Scientist: Which surface of the target does the binder cover?

Colleague: The target is a methyltransferase type 12 domain-containing protein from Chloroflexota. The starting binder is modelled across its N-terminal strand, the following helix and loop, and a charged patch further along the chain. The structures and the verdicts on binding are all computed, not measured.

Scientist: The target sequence is MTADIPGIRRFFQDQFASHGESAEGVGWNSTYAQDVRFEQLLKVVDRAQPFTMIEFGCGYGYLIDYMDQNGCKPDRYYGLDIVPESVEAAKTRFAGRQSCTFHLDPSEIAGADYLVASGVFNIKLDASNADWTEYVLENLKKFDAWTKKGFAVNFLTKYSDPERMALRPDLYYADPCALFDYCKRSFSRNVALLHDYEIYDFTLLVRKS

The starting binder, with 77 residues forming a short strand and two helices, is NIELSPEQVARYFELRGQVMGAMANFEAAKQAAEEADRAGNLTGRERMQYSKAVDEARMNVLRALKEIIEYLEELEQ

Co-folded model of the target and the binder:
Amino acid sequence: MTADIPGIRRFFQDQFASHGESAEGVGWNSTYAQDVRFEQLLKVVDRAQPFTMIEFGCGYGYLIDYMDQNGCKPDRYYGLDIVPESVEAAKTRFAGRQSCTFHLDPSEIAGADYLVASGVFNIKLDASNADWTEYVLENLKKFDAWTKKGFAVNFLTKYSDPERMALRPDLYYADPCALFDYCKRSFSRNVALLHDYEIYDFTLLVRKS
Amino acid sequence: NIELSPEQVARYFELRGQVMGAMANFEAAKQAAEEADRAGNLTGRERMQYSKAVDEARMNVLRALKEIIEYLEELEQ
């Protein structure tokens, strides 16, 4: 039997790419896992005081839904995302909410008390770990400069199962202790590393005040 | 084009069947999670169990796909 083996292989490689999306790309697991991640990130905020915030990588604005349900109400929320369709959907969802704005262009946002970022560094594609780590550090410096009171960010952990990591070489599995050390040395004495909530990621909280 | 032995053809269809089965299980896991969530009253632990089941089913699809891709690469050698 004669077959186009390279063509068949490409078909299955396309299927692998389609199913190899991050946890955010599979849909259903976002109900609980997303809320757990939001819970960790929002620990950076001193809720006893009025505050403003940036969400870096805001998507459809699901953090706003979480905050509403959990009594966390910023005076001002700026959602930033690189995907135009996400920004337009978020604008539509929250059209009546004057305290919330959504942006493609970061220059429209002068700064805030806090910044949170969920999952934004997880996909490195074909970049090396070293190059992607430098990209992460450059962005952490921007988060520090953009915020008066602190920021929180999460990452997939290098403590994930080796088989899981080997299946997804396009993902960035960060070193929690290395990033914690960098934040302590660079931004604040007051840094927390949260790695105890049963998901294959960790959260860094950098408190500047 | 590559000529395959009857044994190689049989192995290919076995691996393809494993991919189709894993994909069906993944869709079933997503459907079960959506139905349970729509019915309401899930505890946090139950939501975690459904989330883990969907993720494990997705990983099985990736494992099956990796296996058939590696076999096809071997046939191209």
């Amino acid at each position: 039997m004669t077959a186009d083996i390279p063509g068949i292989r490409r078909f299955f490689q396309d299927q692998f790419a389609s199913h190899g999306e991050s946890a955010e790309g599979v849909g259903w697991n976002s109900t609980y896992a997303q809320d757990v991640r939001f819970e960790q990130l929002l620990k950076v905020v001193d809720r006893a005081q009025p505050f403003t915030m940036i969400e870096f990588g805001c998507g459809y604005g699901y953090l706003i839904d979480y905050m509403d349900q959990n009594g966390c109400k910023p005076d001002r929320y700026y959602g930033l995302d690189i995907v135009p369709e996400s920004v337009e959907a978020a604008k539509t969802r929250f059209a009546g909410r004057q305290s919330c704005t959504f942006h493609l262009d970061p220059s429209e946002i002068a700064g805030a008390d806090y910044l949170v970022a969920s999952g934004v560094f997880n996909i490195k594609l074909d970049a090396s770990n070293a190059d992607w780590t430098e990209y992460v550090l450059e962005n952490l410096k921007k988060f520090d400069a953009w915020t008066k009171k602190g920021f929180a960010v999460n990452f997939l952990t290098k403590y994930s199962d080796p088989e899981r990591m080997a299946l997804r070489p396009d993902l960035y599995y960060a070193d929690p202790c290395a990033l914690f050390d960098y934040c302590k040395r660079s931004f604040s004495r007051n840094v927390a590393l949260l790695h105890d909530y049963e998901i294959y990621d960790f959260t860094l909280l950098v408190r500047k005040s | 084009n590559i000529e395959l032995s009857p044994e190689q053809v049989a192995r290919y269809f076995e691996l393809r069947g494993q991919v189709m089965g894993a994909m069906a299980n993944f869709e079933a896991a997503k459907q079960a999670a959506e139905e349970a969530d729509r019915a309401g009253n899930l505890t946090g632990r139950e939501r975690m169990q459904y989330s883990k089941a969907v993720d494990e089913a997705r990983m099985n699809v990736l494992r099956a796909l990796k296996e058939i891709i590696e076999y096809l690469e071997e046939l191209e050698q």

Take Y12I+F26R+E56L+R63S. In the binder's first helix, Y12 touches target I8 and F26 touches H19. In its second, E56 grazes target R164 and R63 forms a salt bridge with E163. Is this expected to increase affinity?

Colleague: No; a decrease is expected, and the design has no reliable pose. Losing two aromatic contacts and a charge pair together may be too much. The starting design remains the incumbent, the best so far, on which each new design is built.

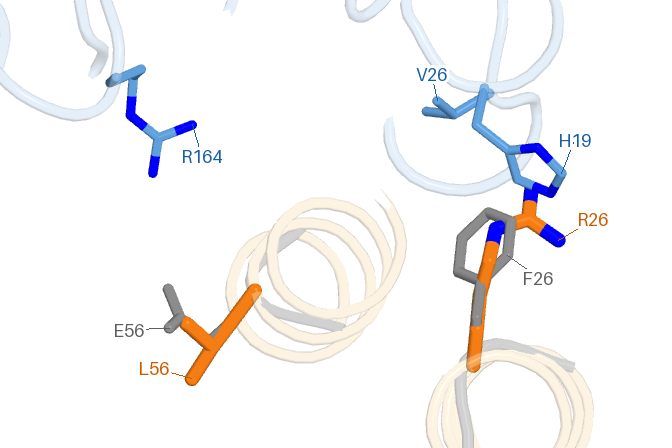
F26R and E56L near target H19, V26 and R164, overlaid on the earlier pose, with old side chains gray, new ones orange and target residues blue. The close-ups each come from a single predicted structure, whose polar contacts are dashed; only those that persist from model to model count as bonds in the text.

Scientist: R63L+E73M alters the second helix, where R63 pairs with target E163 and E73 rests against R9. What is the expected affinity change?

Colleague: None to speak of, so the incumbent stays. L63 only brushes target E163, M73 still meets R9, and binder I69 gains contact with F16. The E163 salt bridge seems dispensable.

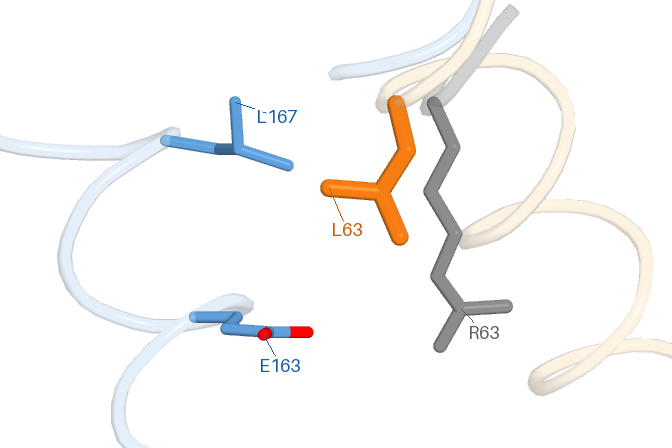
R63L beside target E163 and L167.

Scientist: In I2V+L4R+D55N+E76S, strand residues I2 and L4 make backbone hydrogen bonds to target A3 and M1, and both touch I5. D55 pairs with target R164, while E76 pairs with R9 and touches I5 and P6. How would you characterise the effect?

Colleague: Unfavourable: binding is predicted to suffer, and placement becomes uncertain. Two salt bridges and some greasy cover for target I5 are at stake together, so no single replacement takes the blame.

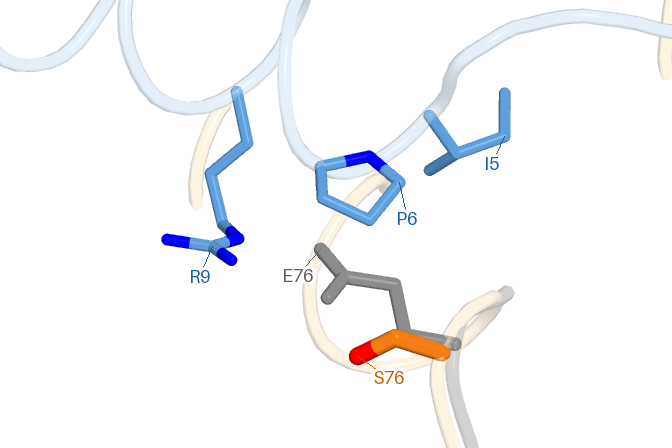
E76S overlaid on the earlier pose, with target I5, P6 and R9.

Scientist: R47T+Y50I+R58W+L72W is all second helix. R47 touches target Y32, Y50 touches W28, R58 hydrogen-bonds to the H19 backbone, and L72 nestles among I5, I8, R9 and F12. Any binding benefit?

Colleague: None; it is a predicted liability, with no trustworthy pose. Tryptophan may be too bulky for the leucine's niche, though three other contacts are altered too.

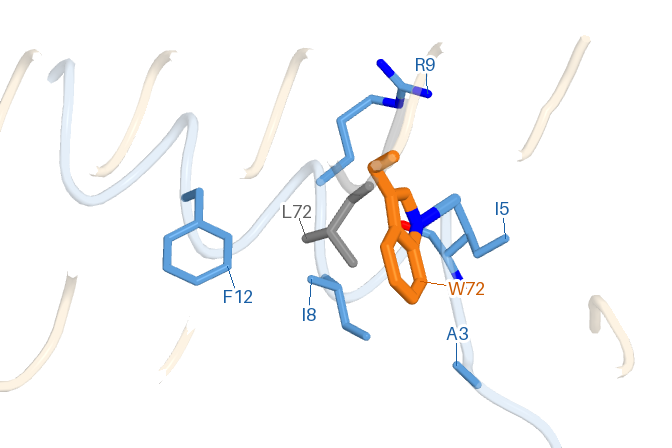
L72W among target A3, I5, I8, R9 and F12.

Scientist: Is V61A+E76F expected to increase affinity? Binder V61 leans on target H19, and E76 makes that salt bridge with R9.

Colleague: No; a decrease is expected, and the binder finds no dependable position. Alanine offers less surface, and phenylalanine cannot complement arginine's charge. Either could matter.

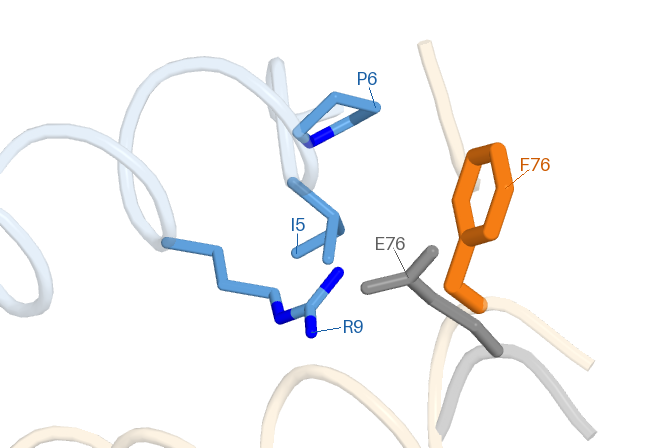
E76F beside target I5, P6 and R9.

Scientist: With Y12F+R47Y, the old residues touch target I8 and Y32 respectively. What affinity change is expected?

Colleague: Essentially none, and neither replacement is kept. The new phenylalanine touches target I8 and F12. Y47 meets target S30 and Y32 and hydrogen-bonds to the T31 backbone, but binder A33 loses its hydrogen bond to W28. Gains and losses may cancel.

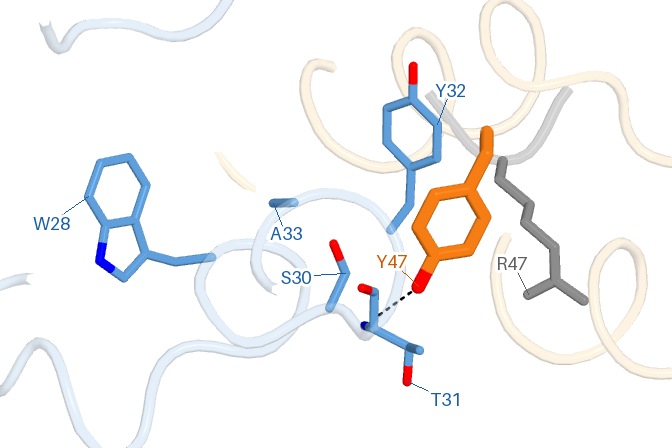
R47Y with target W28, S30, T31, Y32 and A33.

Scientist: In D37E+M48F+Q49Y+K52R, first-helix D37 touches target W28, and second-helix M48 touches Y32 and E198. Q49 and K52 have no steady partners. Characterise the effect on binding.

Colleague: Very favourable: predicted binding improves greatly, and this becomes the incumbent. The pose shifts. F48 enters a hydrophobic pocket of target F56, I82, V120, F121, W132 and Y135, and Y49 covers I82 and V83. R52 pairs with target D81 and hydrogen-bonds to the G57 backbone. E37 hydrogen-bonds to the backbone of target D126, despite their like charges, and the unchanged R47 now pairs with D126. A buried ring beside a salt bridge plausibly anchors the new pose, but the four replacements share the credit.

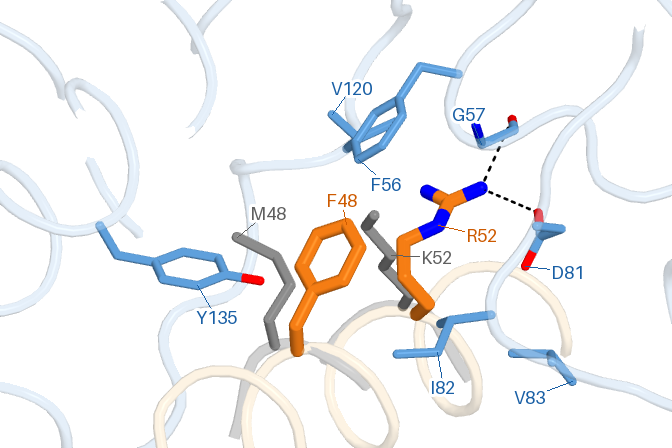
M48F and K52R with target F56, G57, D81, I82, V83, V120 and Y135, the old binder overlaid on the new pose.

Scientist: Any binding benefit from R47F+L65M? Besides pairing with target D126, R47 touches L125, A127 and W132. L65 lies against target F12, Q15 and F16.

Colleague: None; the predicted loss is large. F47 keeps those neighbours but cannot form the salt bridge. Both M65 and binder Y12 lose touch with target F12. The cost may come from either site.

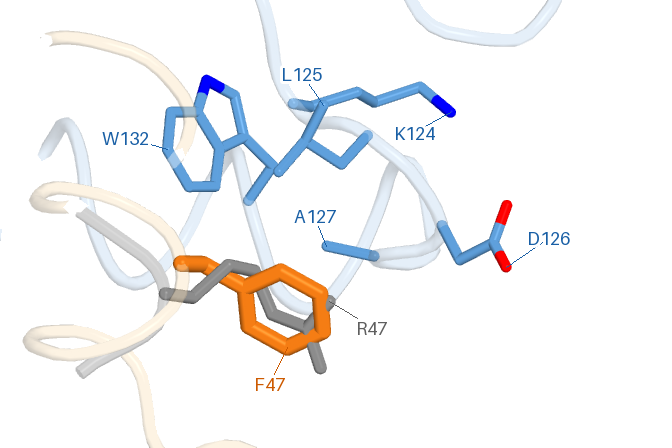
R47F with target K124, L125, D126, A127 and W132.

Scientist: Consider F26Y+E37R+A53T+R58S. F26 touches target H19, E37 holds the L125 and D126 loop, A53 skims V83, and R58 touches A23. Is an increase in affinity expected?

Colleague: No; a large decrease is expected. Y26 and T53 keep similar contacts and S58 hydrogen-bonds to target H19, but R37 has no steady partner, and binder F48 loses target F121. Arginine might seem a better match for D126, yet the lost backbone hydrogen bond may matter more.

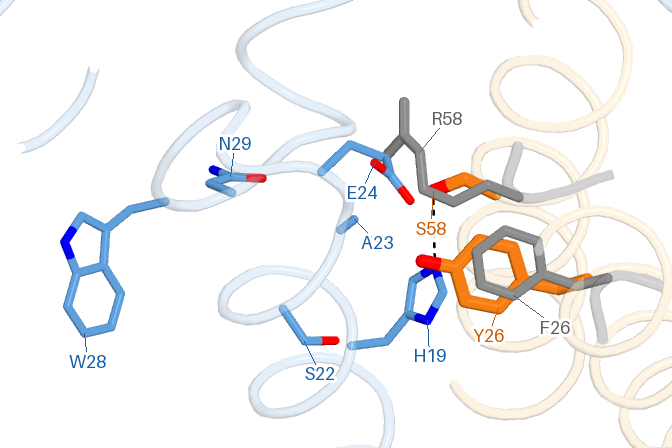
R58S and F26Y near target H19, S22, A23, E24, W28 and N29.

Scientist: What change is expected for Y50L+E76M? Y50 just reaches target L125, and E76 still pairs with R9.

Colleague: A large decrease in predicted affinity, with no settled pose. Since Y50 makes so little contact, the missing charge at 76 is the likelier cause.

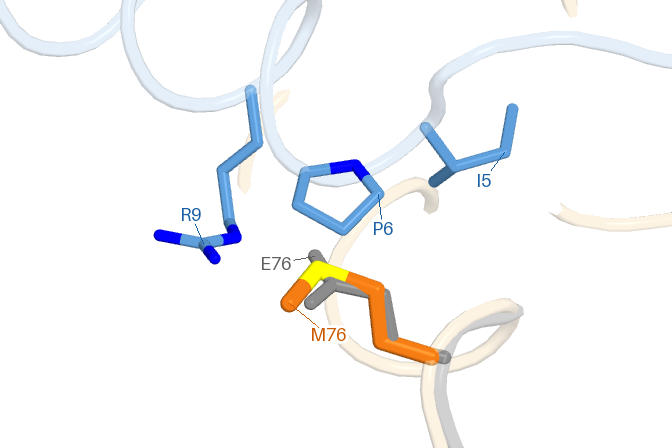
E76M overlaid on the earlier pose, with target I5, P6 and R9.

Scientist: In I2T+E3Q+Y49K+E56R, I2 pairs with the target's strand and E3 grazes M1 and T2. Y49 covers target I82 and V83, while E56 hydrogen-bonds to S86, close to the like-charged D81. What is the effect?

Colleague: Strongly unfavourable in the prediction, which cannot place the binder reliably. Threonine and lysine probably cover hydrophobic surface less well, and any relief of repulsion at 56 is not enough.

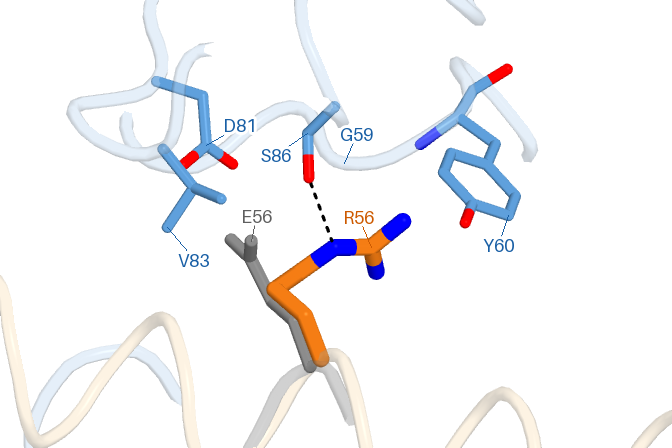
E56R near target G59, Y60, D81, V83 and S86.

Scientist: Any benefit from L4E+E37Q+V54A+E76S? L4 touches target M1 and I5, E37 holds the D126 backbone, V54 touches I123, and E76 pairs with R9.

Colleague: None; it is a major predicted liability, and the pose is unresolved. A charge beside target I5, a smaller side chain at I123 and the missing R9 partner could each contribute.

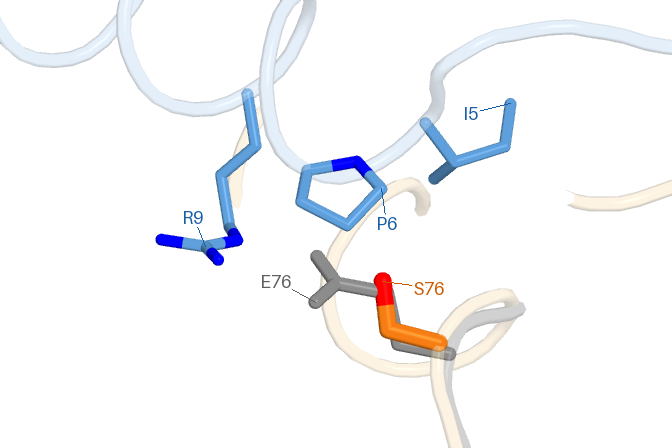
E76S with target I5, P6 and R9, overlaid on the earlier pose.

Scientist: Is Y49R+R63Q expected to raise affinity? Y49 lies over target I82 and V83, and R63 now hydrogen-bonds to Q34 and touches Y62.

Colleague: No; a large drop is expected, without a credible pose. Like lysine, arginine at 49 puts a charge over a hydrophobic patch, which probably suits a ring better, though R63Q may contribute.

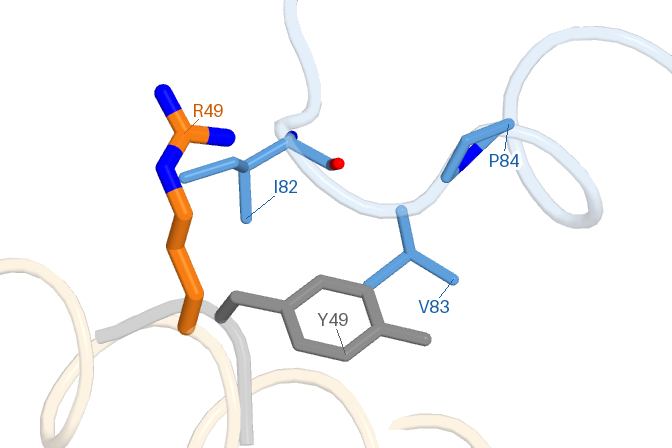
Y49R overlaid on the earlier pose, with target I82, V83 and P84.

Scientist: In A53S+N60Y+L65I+E73A, A53 skims target V83, N60 hydrogen-bonds to target Y60, L65 meets F12, Q15 and F16, and E73 touches R9. What affinity change is expected?

Colleague: A large decrease is predicted. S53 and I65 keep their neighbours, the new tyrosine touches target Y60 without the hydrogen bond, and A73 hardly reaches R9. Binder E37 also lets go of its loop, and Y12 of target F12. Several small losses may add up.

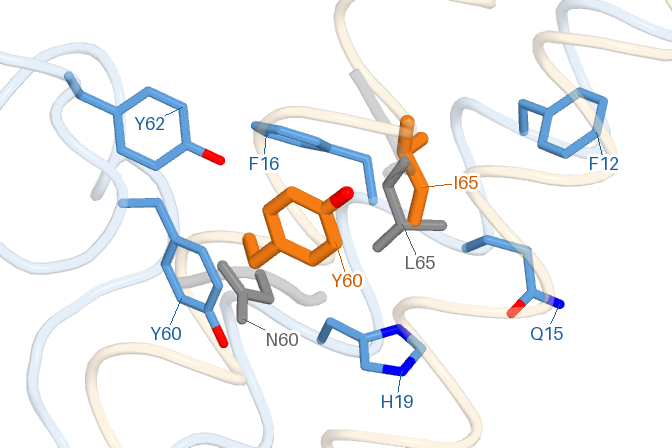
L65I and N60Y with target F12, Q15, F16, H19, Y60 and Y62.

Scientist: Characterise A33D+R47E. First-helix A33 brushes target L125, and R47 pairs with D126.

Colleague: Very unfavourable: predicted binding falls sharply. D33 has no steady partner, E47 sits near the like-charged target D126, and binder E37 loses its hold there. Extra acids probably repel this loop. Together with R47F, this suggests that the present pose needs a positive charge at 47.

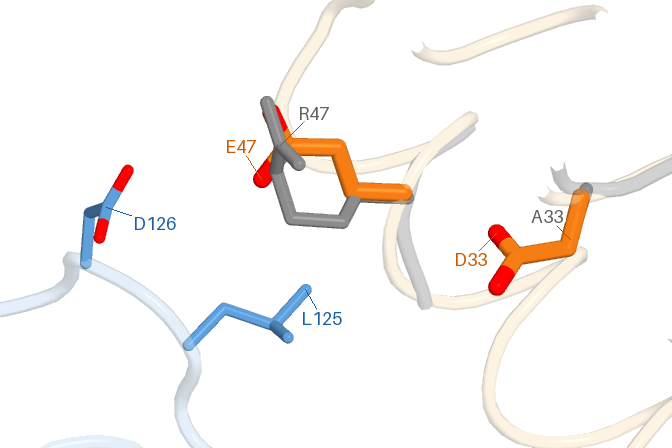
R47E and A33D near target L125 and D126, the old binder overlaid on the new pose.

Scientist: Any benefit from M59A+R63Q+L72F+E73R? M59 grazes target Q34, R63 hydrogen-bonds to it, L72 fills the niche at I5, I8, R9 and F12, and E73 touches R9.

Colleague: None; it is a predicted liability. A59 skims target Y62, and Q63 touches Y62 but loses the Q34 bond. F72 misses target F12, and R73 puts a positive charge against R9. Any of these could hurt. The pose survives with R63Q here, which points to Y49R as the bigger problem in the earlier pair.

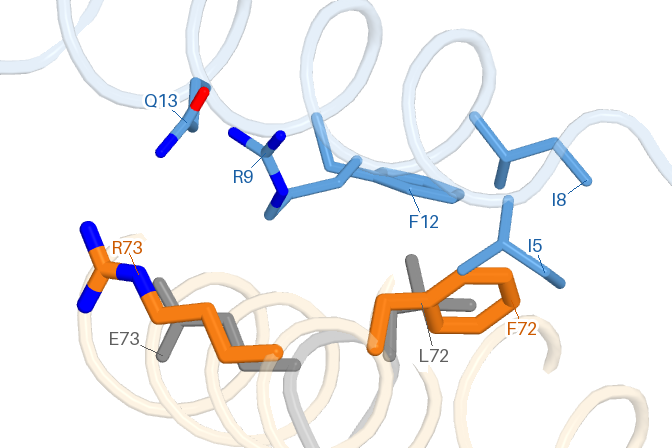
L72F and E73R with target I5, I8, R9, F12 and Q13.

Scientist: Is M23Q+K66R expected to increase affinity? First-helix M23 lightly touches target Q15 and H19, and second-helix K66 only grazes F16.

Colleague: Yes, an increase is expected, and this becomes the incumbent. Q23 hydrogen-bonds to target Q15. R66 lies against target W28 and Y32 and forms a salt bridge with D35, while binder R58 gains one with E21. Arginine's flat, charged tip suits aromatic rings beside an acid, although the two replacements cannot be separated.

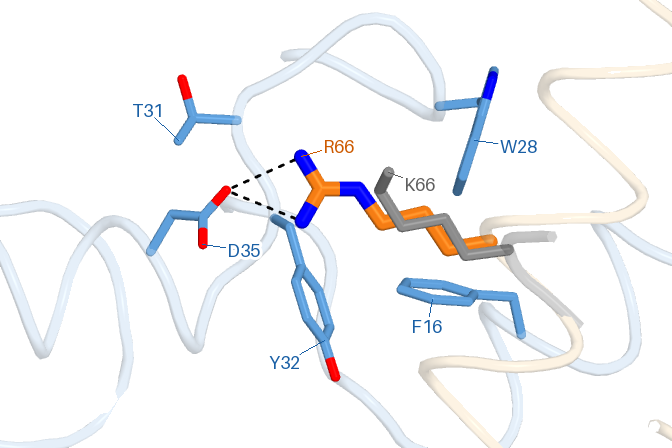
K66R with target F16, W28, T31, Y32 and D35.

Scientist: Which design is best overall?

Colleague: That one, predicted to bind far better than the start, with a confidently modelled interface. It carries M23Q+D37E+M48F+Q49Y+K52R+K66R.

Its sequence is NIELSPEQVARYFELRGQVMGAQANFEAAKQAAEEAERAGNLTGRERFYYSRAVDEARMNVLRALREIIEYLEELEQ

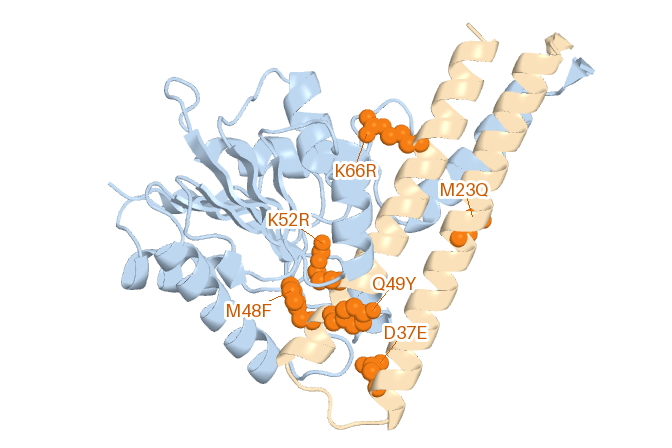
The whole final complex, with the target pale blue, the binder pale orange and side chains that differ from the start as orange spheres.

Scientist: So what does this target want from a binder?

Colleague: Replacements come in groups, so each preference is an inference. The predictions favor aromatic side chains at binder 48, in the pocket around target F56 and V120, and at 49, over I82 and V83. They favor arginines at 47, 52 and 66, facing target D126, D81 and D35, and hydrogen-bonding residues at 23 and 37, for Q15 and the D126 backbone.

Along the target's N-terminal segment, they favor keeping hydrophobic strand residues at binder 2 and 4, leucines at 65 and 72, and glutamate at 76 opposite R9. Every design that replaces E76 loses a reliable pose, though it is never changed alone. The predictions argue against charges at 4 and 49, an acid at 47, and large rings at 72.